A site that places exposed hydrophobic helix faces beside an acidic loop and other charged groups poses a mixed chemical problem: a binder must cover the nonpolar surface while leaving the polar groups paired or solvated. Here the site belonged to the regulatory protein MgsR of Bacillus subtilis, and the binder was an antibody Fv. All structures, and every gain, loss or neutral effect, were computed rather than measured.

Target sequence: MEQQLTFYSYPSCTSCRKTKHWLKAHQIEFNERHLFRETPTREELKYILSLTTEGIDEILATRSQTFKNLNLNIEEMTVNEVLELLIEKPKLLRRPILVDNKKLVIGYNPGELLKLSKKKTVHQSA

Starting Fv: VH: QVQLVQSGAEVKKPGASVKVSCKAFGYTDTDYFTHWVRQAPGQGLEWVGWIFPLYDRTNYAQKFQGRVTMTRDTSISTAYMELSRLRSDDTAVYYCARTHIINRRLDIWGQGTMVTVSS VL: DIQMTQSPSSVSASVGDRVTIACRASESISNKLNWYQQRPGKAPQLLIYAASNLRSGVPSRFSGSGSGTDFTLTINSLQPEDFATYYCQQSRSRDYTFGGGTKLEIK

This is the structural model for those sequences.
């Protein structure tokens, strides 16, 4: 069984550097993907979206001027239109994005990052 | 023509299990969650849970944890909901419905499956 | 869980009347609110999504409004086919919750 955390990052992103430092300090292995040079594939974006609790707004950089300038109406767009847009304009994605099997963490968030490391504590379960 | 077609009505005794099927037609199911929603006679809608076809991911309402199992058979585009240790208050119409990964609305519903639990 | 409170539980009205149904969320859900119509003996059908957008094919006499915690469904000039039960549903979380329903009876 392979449990590999994928860490989608963007150059010069402060939150990405903080997150990377946090992961290394906690001895969490990860596969780093450069959002600009290795943009998530259509299937990778679908999986990320399926992990969101509150929908696509969790992964969109809605405060950015790039997003505001597009004046998007997501509710009227098809799945394919949204996915193609995100692949074409990866700056629309929040950074970093961390994906581990069934876990998603967006941005530098130590509280959520601890949930990724919980596998070391061997949680009780069935 | 996009549609969801469910299996027929079931009559069960308390303590038994029931497995309801929901077959999808006319769409790419890897873009959609399948939700299950039930409605007891004369009552409102109650969300039971969802399954996502990739990796058979599931999430269940707390009320049903431990009694419900949602599965699918990708080869025939069919989702299943199994409810165990049935009680009389599980008597309801069970609906499947879909939501795609972007837009969060139940846009297509199955016709419903009546499950009656009686002594 | 996000709790949805719907009122009234039932309403009687005549053909041609205007009816308003209220739905309140226990916390802000932005515009992530859907309305469904369920005719007797039938599955629910999506009517309105994102608080105010009519599904294709839904008559313009239906409208939705609101954001945050307070939402309304309005039916102008009721028709006989509008006899049904109406449900609101929050879509902010994929773990959906529904209002208790409003049964609309045509006099």
């Amino acid at each position: 069984m392979e449990q590999q955390l994928t860490f989608y990052s963007y150059p010069s992103c402060t939150s990405c550097r903080k997150t990377k430092h946090w992961l290394k300090a906690h001895q969490i292995e990860f596969n780093e993907r450069h959002l600009f040079r290795e943009t998530p594939t259509r299937e990778e974006l679908k999986y990320i979206l399926s992990l969101t609790t509150e929908g696509i707004d969790e992964i969109l950089a809605t405060r950015s001027q790039t997003f505001k300038n597009l004046n998007l109406n997501i509710e009227e767009m098809t799945v394919n239109e949204v996915l193609e847009l995100l692949i074409e304009k990866p700056k629309l994605l929040r950074r970093p994005i961390l994906v581990d099997n069934k876990k998603l963490v967006i941005g530098y968030n130590p509280g959520e990052l601890l949930k990724l490391s919980k596998k070391k504590t061997v949680h009780q379960s069935a | 023509q996009v549609q969801l077609v469910q299996s027929g009505a079931e009559v069960k005794k308390p303590g038994a299990s029931v497995k309801v099927s929901c077959k999808a037609f006319g769409y790419t199911d890897t873009d959609y969650f399948t939700h299950w929603v039930r409605q007891a006679p004369g009552q409102g809608l109650e969300w039971v849970g969802w399954i996502f076809p990739l990796y058979d991911r599931t999430n269940y309402a707390q009320k049903f944890q431990g009694r419900v199992t949602m599965t699918r058979d990708t080869s025939i585009s069919t989702a299943y909901m199994e409810l165990s240790r049935l009680r009389s208050d599980d008597t309801a119409v069970y609906y499947c419905a879909r939501t795609h990964i972007i837009n969060r609305r139940l846009d297509i519903w199955g016709q419903g499956t009546m499950v009656t639990v009686s002594s | 869980d996000i709790q949805m409170t719907q009122s009234p539980s039932s309403v009687s009205a005549s053909v041609g009347d205007r009816v308003t149904i209220a739905c309140r969320a226990s916390e802000s859900i932005s515009n992530k609110l859907n309305w469904y119509q369920q005719r007797p003996g039938k599955a629910p059908q999506l009517l309105i999504y994102a608080a105010s957008n009519l599904r294709s094919g839904v008559p313009s006499r239906f409208s939705g409004s609101g954001s945050g915690t307070d939402f309304t469904l309005t039916i102008n000039s009721l028709q006989p086919e509008d006899f049904a039960t109406y449900y609101c549903q929050q879509s902010r979380s994929r773990d959906y919750t529904f209002g208790g329903g409003t049964k609309l009876e045509i006099k």

Residues were numbered sequentially along each chain, not by an antibody convention. Each variant was built on and compared with the reference, the best design up to that point.

Variant 1 carried heavy-chain I101D in CDR-H3, where isoleucine had rested against target Lys46, Leu49 and Val79. Predicted binding suffered greatly, and the substitution was dropped. The complex could not be modelled reliably, but burying a carboxylate against this largely nonpolar patch would plausibly be costly.

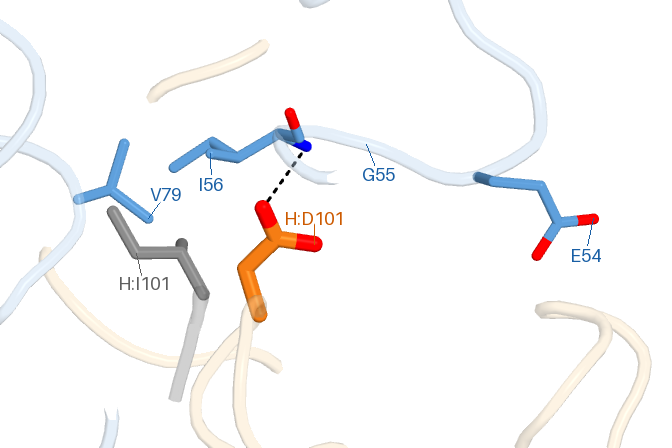
Heavy-chain I101D near target Glu54, Gly55, Ile56 and Val79, with the old binder overlaid on the new pose, the old side chain gray, the new one orange and target residues blue. The close-ups each come from a single predicted structure, whose polar contacts are dashed; the text goes by what most predictions agree on, which may be fewer bonds.

Variant 2 combined heavy-chain R104Y with light-chain N53L. The CDR-H3 arginine had touched target Glu54 and hydrogen-bonded to the Thr53 backbone, while the CDR-L2 asparagine had no consistent partner. The computed effect was essentially null, and neither was kept. The tyrosine lay along target residues Thr52 to Gly55, hydrogen-bonding at both ends, and the leucine met target Glu75, so added contact brought no evident benefit.

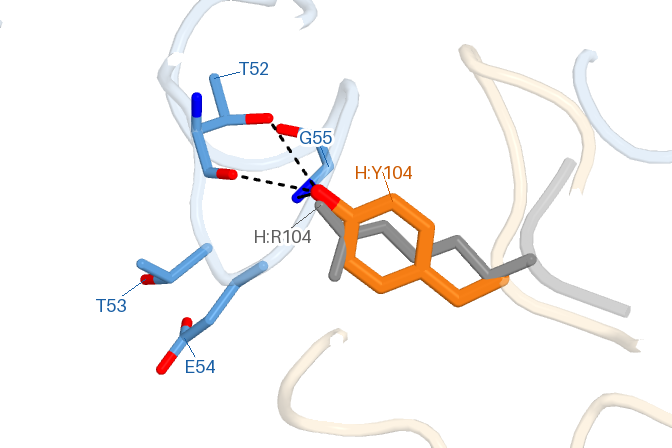
Heavy-chain R104Y with target Thr52, Thr53, Glu54 and Gly55.

Variant 3 joined heavy-chain I102M to light-chain R92Q/S93T in CDR-L3. The isoleucine had contacted target Ile56, Val79 and Val82, the arginine had paired with target Glu54, and the serine had grazed target Thr53. With these in place, the binder was predicted to fall far below the reference. No reliable pose emerged. A disturbed hydrophobic fit or removal of the positive charge could have been responsible.

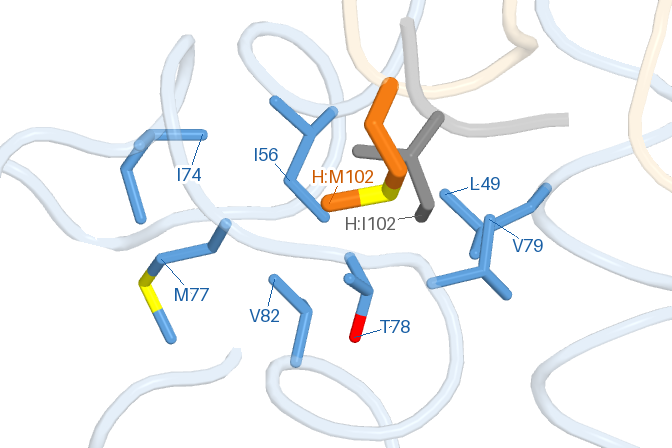
Heavy-chain I102M with target Leu49, Ile56, Ile74, Val79 and Val82.

Variant 4 carried heavy-chain D31N/R57V and, at the unengaged CDR-L2 position, light-chain N53R. Heavy-chain Asp31 in CDR-H1 had formed salt bridges with target Arg42 and Lys46, and heavy-chain Arg57 in CDR-H2 had contacted target Tyr47, Ser50 and Leu51. Predicted binding was largely unaffected, and the reference stood. The new asparagine hydrogen-bonded to target Lys46 and the valine touched Leu51, perhaps partly replacing the lost interactions, while the new arginine only brushed the target.

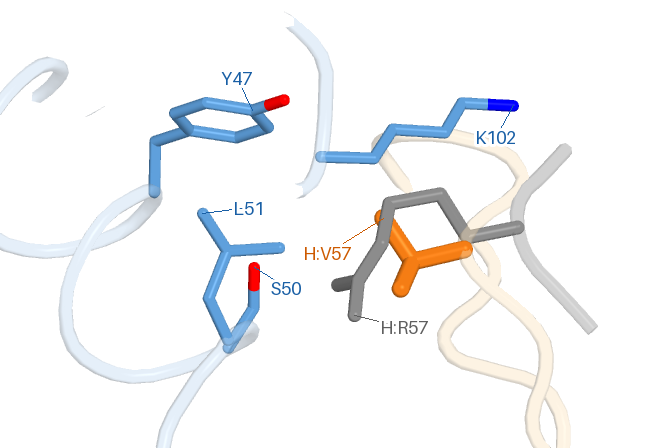
Heavy-chain R57V with target Tyr47, Ser50, Leu51 and Lys102.

Variant 5 carried heavy-chain R104T alone, replacing the arginine beside target Thr53 and Glu54. The computed effect was favorable, and this became the reference. Threonine kept only the Glu54 contact, while heavy-chain Ile102 gained a main-chain hydrogen bond with target Ile56. That bond had also appeared in neutral variants 2 and 4, so it was an insufficient explanation. A small, branched residue may have suited the loop better than arginine or tyrosine.

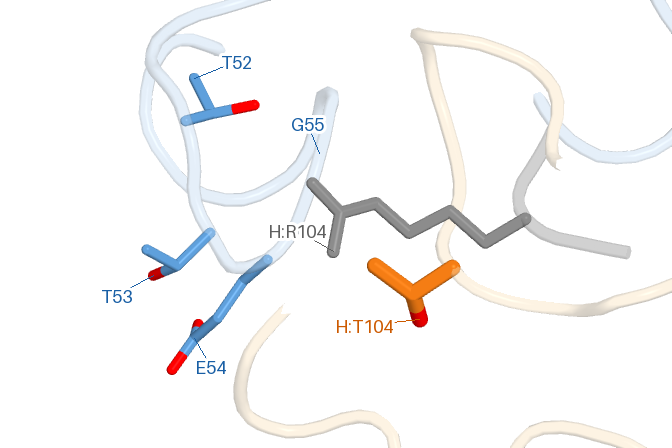
Heavy-chain R104T with target Thr52, Thr53, Glu54 and Gly55.

Variant 6 paired heavy-chain I101L with light-chain R94H. The isoleucine had covered target Lys46, Leu49 and Val79, and the CDR-L3 arginine had hydrogen-bonded to both the side chain and backbone of target Thr52. With this pair, the binder underperformed the reference in the prediction. Leucine kept those contacts and added target Ser50, whereas histidine bonded to the target backbone at Thr52 and Thr53 but not to the Thr52 hydroxyl.

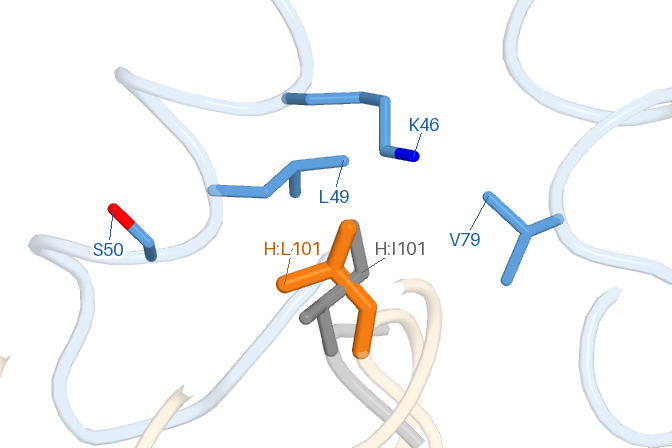
Heavy-chain I101L with target Lys46, Leu49, Ser50 and Val79.

Variant 7 isolated heavy-chain I101L on the same nonpolar patch. Predicted binding was essentially unchanged, and isoleucine was retained. Leucine again covered target Lys46, Leu49, Ser50 and Val79, suggesting that either aliphatic residue served and that light-chain R94H had driven the preceding loss.

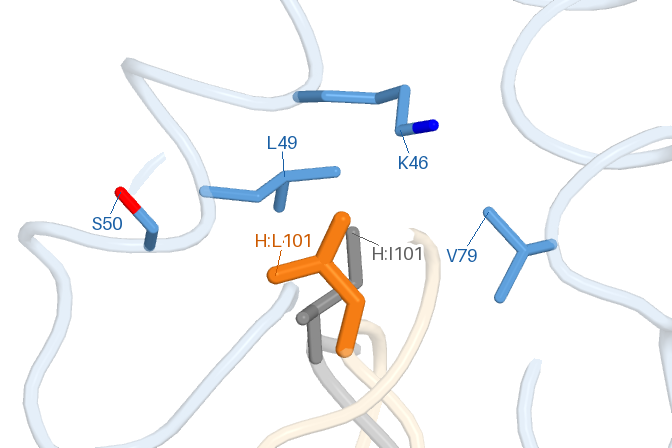
Heavy-chain I101L beside target Lys46, Leu49, Ser50 and Val79.

Variant 8 carried heavy-chain F33Y/F52N/H100M, one substitution in each CDR. Both phenylalanines had leaned on target Ser50, and the histidine had touched target Val79 and bonded to its backbone. The modelled effect was favorable, and all three were carried forward. The tyrosine and asparagine each hydrogen-bonded to the Ser50 backbone, and the methionine lay against Val79. Polar partners for the serine and a nonpolar one for the valine plausibly matched the surface better, although no single substitution could be credited.

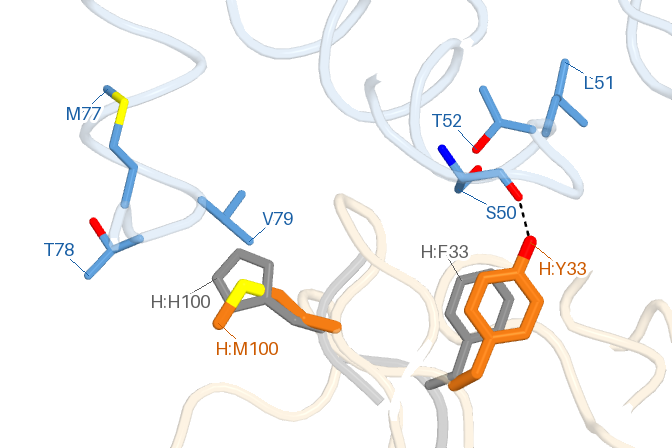
Heavy-chain F33Y/H100M with target Ser50, Leu51, Thr78 and Val79.

Variant 9 combined heavy-chain R57Y with light-chain Y49K. The arginine had by then shifted to target Lys102, while the framework tyrosine had touched target Glu75 and hydrogen-bonded to Glu76. With both in place, the binder was predicted to outperform the reference slightly, and replaced it. The new tyrosine spanned target Tyr47, Leu51 and Lys102, and the lysine formed a salt bridge with target Glu76. Either broader coverage or charge pairing may have helped.

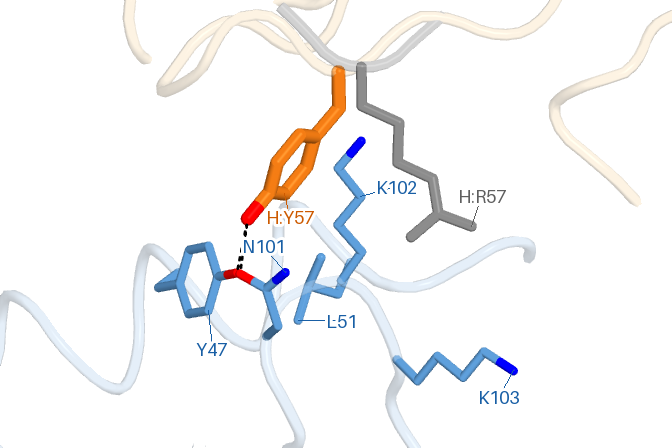
Heavy-chain R57Y with target Tyr47, Leu51 and Lys102.

Variant 10 carried heavy-chain Y33F/Y57V and light-chain R92K. The tyrosines had engaged target Ser50 and the surface around Tyr47, respectively, and the arginine had paired with target Glu54. Predicted binding hardly moved, and the reference stood. Phenylalanine touched Ser50 without a hydrogen bond, valine reached only target Lys102, and lysine merely skimmed Glu54. The lost interactions, including the salt bridge, thus appeared dispensable in this combination.

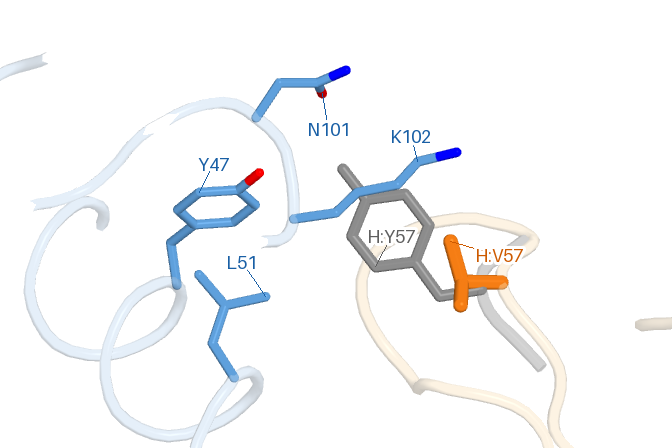
Heavy-chain Y57V with target Tyr47, Leu51, Asn101 and Lys102.

Variant 11 joined heavy-chain D31N to light-chain N53R/R94H. The old residues had, respectively, paired with target Lys46, grazed Glu75, and hydrogen-bonded to Thr52 and Thr53. The computed effect was strongly unfavorable. The new arginine paired with target Glu76, but the Lys46 salt bridge became a hydrogen bond and histidine merely rested on Thr53. Because the other two substitutions had been tolerated in variant 4, R94H was the likeliest cause, although the background had since changed.

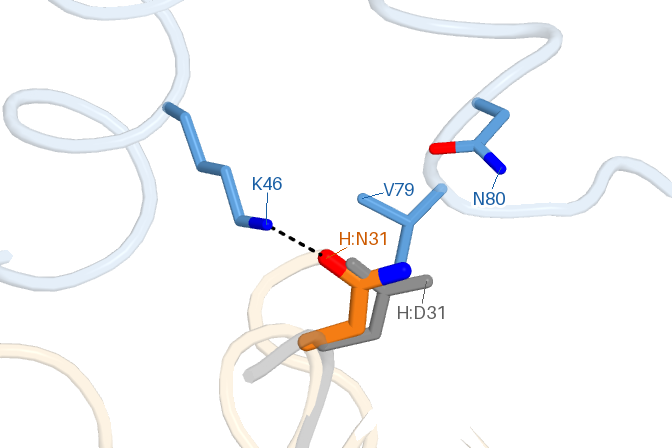
Heavy-chain D31N with target Lys46, Val79 and Asn80.

Variant 12 paired heavy-chain Y55F with light-chain R94H, replacing a CDR-H2 tyrosine on target Tyr47 and the arginine bonded to target Thr52 and Thr53. With these in place, the binder was expected to underperform the reference by a wide margin. Phenylalanine preserved the Tyr47 contact, while histidine engaged target Thr53 and the terminal Ala126 but abandoned Thr52. Every variant with this histidine lacked the bond to the Thr52 hydroxyl, a plausible shared weakness.

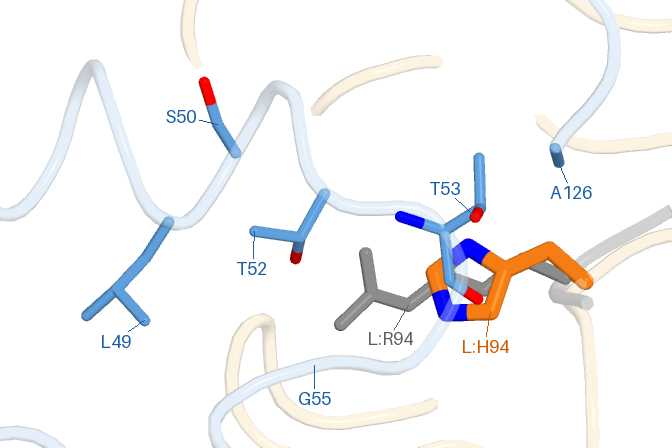
Light-chain R94H with target Thr52, Thr53 and Ala126.

Variant 13 carried heavy-chain Y57N/N103L and light-chain S93T. The tyrosine had spanned target Tyr47, Leu51 and Lys102, whereas the asparagine and serine had only brushed target Gly55 and Thr53. Predicted binding was about the same, and none was kept. Heavy-chain Asn57 made no lasting contact, but heavy-chain Tyr55 took up target Leu51 and Lys102 and the leucine reached target Glu75, possibly compensating.

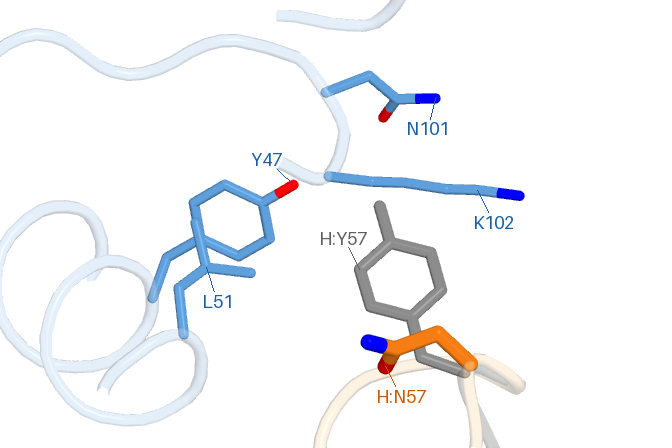
Heavy-chain Y57N with target Tyr47, Leu51, Asn101 and Lys102.

Variant 14 combined heavy-chain Y57V/I101L with light-chain N53R, altering residues that had lain near target Tyr47, Leu49 and Glu75, respectively. The modelled effect was unfavorable. Valine touched only target Lys102, and leucine preserved the isoleucine's contacts. The new arginine paired with target Glu76, while heavy-chain Arg105 lost its salt bridge to target Glu75. Positive charge may have become crowded there, since light-chain Lys49 had been absent when N53R was tolerated.

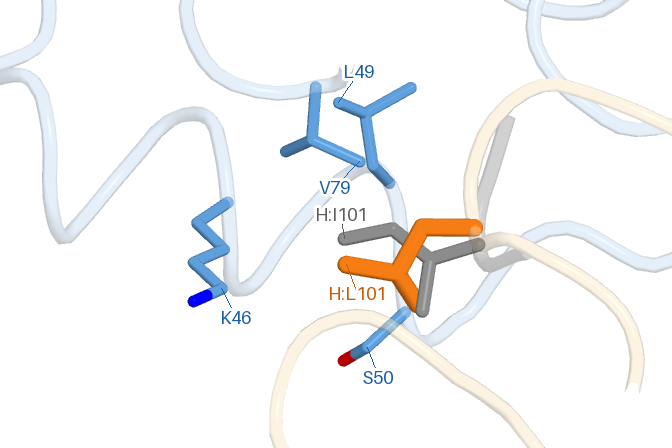
Heavy-chain I101L with target Lys46, Leu49, Ser50 and Val79.

Variant 15 isolated heavy-chain Y57V, removing the ring that had contacted target Tyr47, Leu51 and Lys102. With valine in place, the binder roughly matched the reference in predicted binding and was not adopted. Valine retained the Lys102 contact, and heavy-chain Tyr55 reached target Asn101 and Lys102. The preceding loss therefore probably arose from the other substitutions or from their combination.

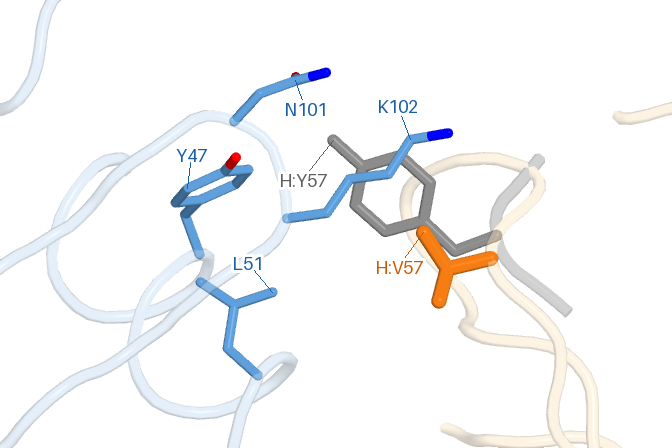
Heavy-chain Y57V beside target Tyr47, Leu51, Asn101 and Lys102.

Variant 16 paired heavy-chain I102Y with light-chain N53H. The isoleucine had sat against target Leu49 and Val82 with a main-chain bond to Ile56, and the asparagine had grazed target Glu75. Predicted binding suffered. The tyrosine contacted more of the target and bonded to its backbone at Ile74 and Met77, but heavy-chain Tyr57 left target Tyr47, and histidine found no stable partner. The bulky ring may have shifted the interface, although its effect was not isolated.

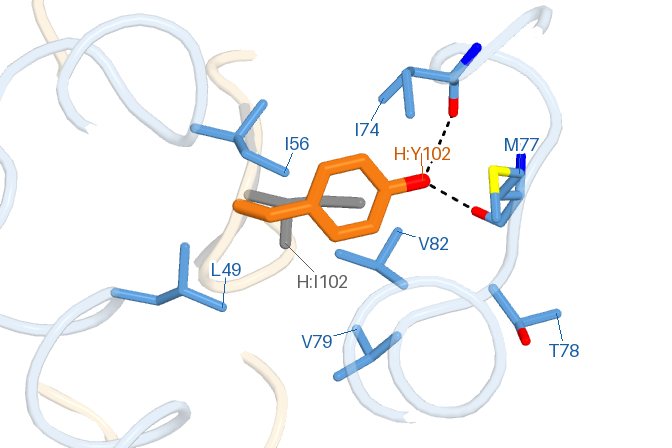
Heavy-chain I102Y with target Leu49, Ile56, Ile74, Met77 and Val82.

Variant 17 carried light-chain S93T alone, at a serine in marginal contact with target Thr53. The computed effect was essentially null, and serine was retained. Threonine was equally peripheral, suggesting that the large loss in variant 3 had involved its other substitutions.

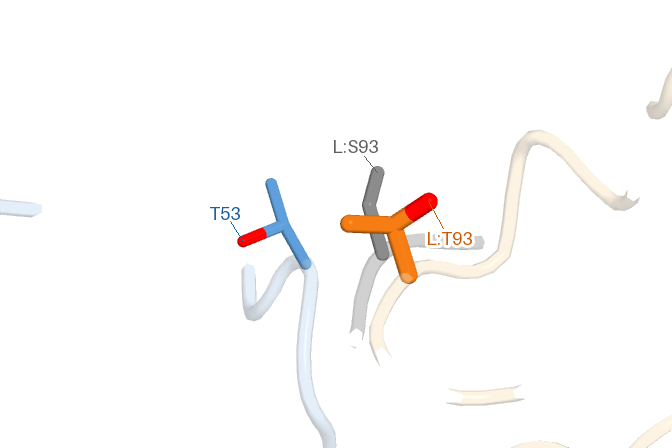
Light-chain S93T with target Thr53.

Variant 18 carried heavy-chain Y33F/Y55F. The first tyrosine had touched target Ser50 and bonded to its backbone, and the second had rested on target Tyr47. With both hydroxyls removed, the binder was predicted to edge slightly ahead, and it became the reference. Both rings kept their partners, heavy-chain Phe55 added target Lys102, and light-chain Lys49 gained a bond to the target Glu75 backbone, while heavy-chain Tyr57 lost Tyr47. The hydroxyls seemed unnecessary, but the contacts did not clearly explain the gain.

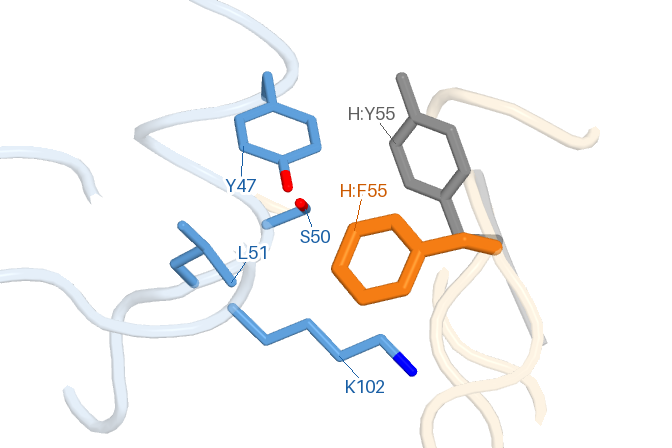
Heavy-chain Y55F with target Tyr47, Ser50, Leu51 and Lys102.

Variant 18 was the best design overall, with a confidently modelled interface and far better predicted binding than the starting Fv. It carried heavy-chain F52N/Y55F/R57Y/H100M/R104T and light-chain Y49K, heavy-chain position 33 having returned to phenylalanine.

Final Fv: VH: QVQLVQSGAEVKKPGASVKVSCKAFGYTDTDYFTHWVRQAPGQGLEWVGWINPLFDYTNYAQKFQGRVTMTRDTSISTAYMELSRLRSDDTAVYYCARTMIINTRLDIWGQGTMVTVSS VL: DIQMTQSPSSVSASVGDRVTIACRASESISNKLNWYQQRPGKAPQLLIKAASNLRSGVPSRFSGSGSGTDFTLTINSLQPEDFATYYCQQSRSRDYTFGGGTKLEIK

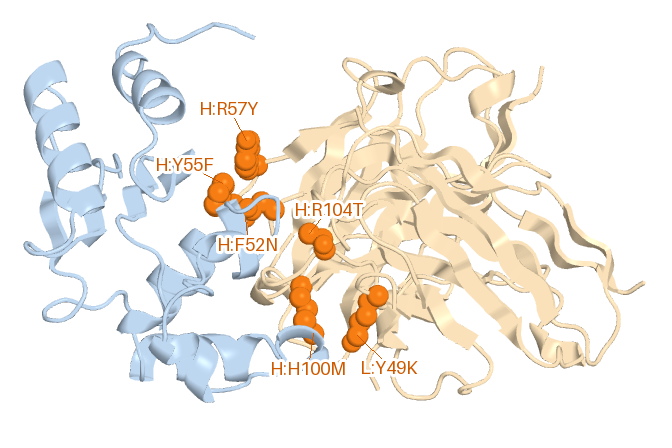
The final complex, with the target pale blue, the binder pale orange and the side chains that differ from the start as orange spheres.

Overall, the predictions favored an aliphatic CDR-H3 core on target Leu49, Val79 and Val82, with isoleucine or leucine at heavy-chain 101, isoleucine at 102 and a compact threonine nearby at 104. Heavy-chain Met100 on target Val79 and heavy-chain Asn52 bonded to target Ser50 were favored as part of a group, and phenylalanine sufficed at heavy-chain 33 and 55. Around this core, light-chain Arg94 held target Thr52, heavy-chain Asp31 met target Lys46, and light-chain Lys32, Lys49 and Arg92 joined heavy-chain Arg105 in pairing with the target's acidic residues, although these salt bridges were not tested singly. Heavy-chain 57 and light-chain 93 appeared tolerant. The predictions argued against aspartate at heavy-chain 101 and histidine at light-chain 94 and, less certainly, against longer or bulkier residues at heavy-chain 102 and a further positive charge beside light-chain Lys49.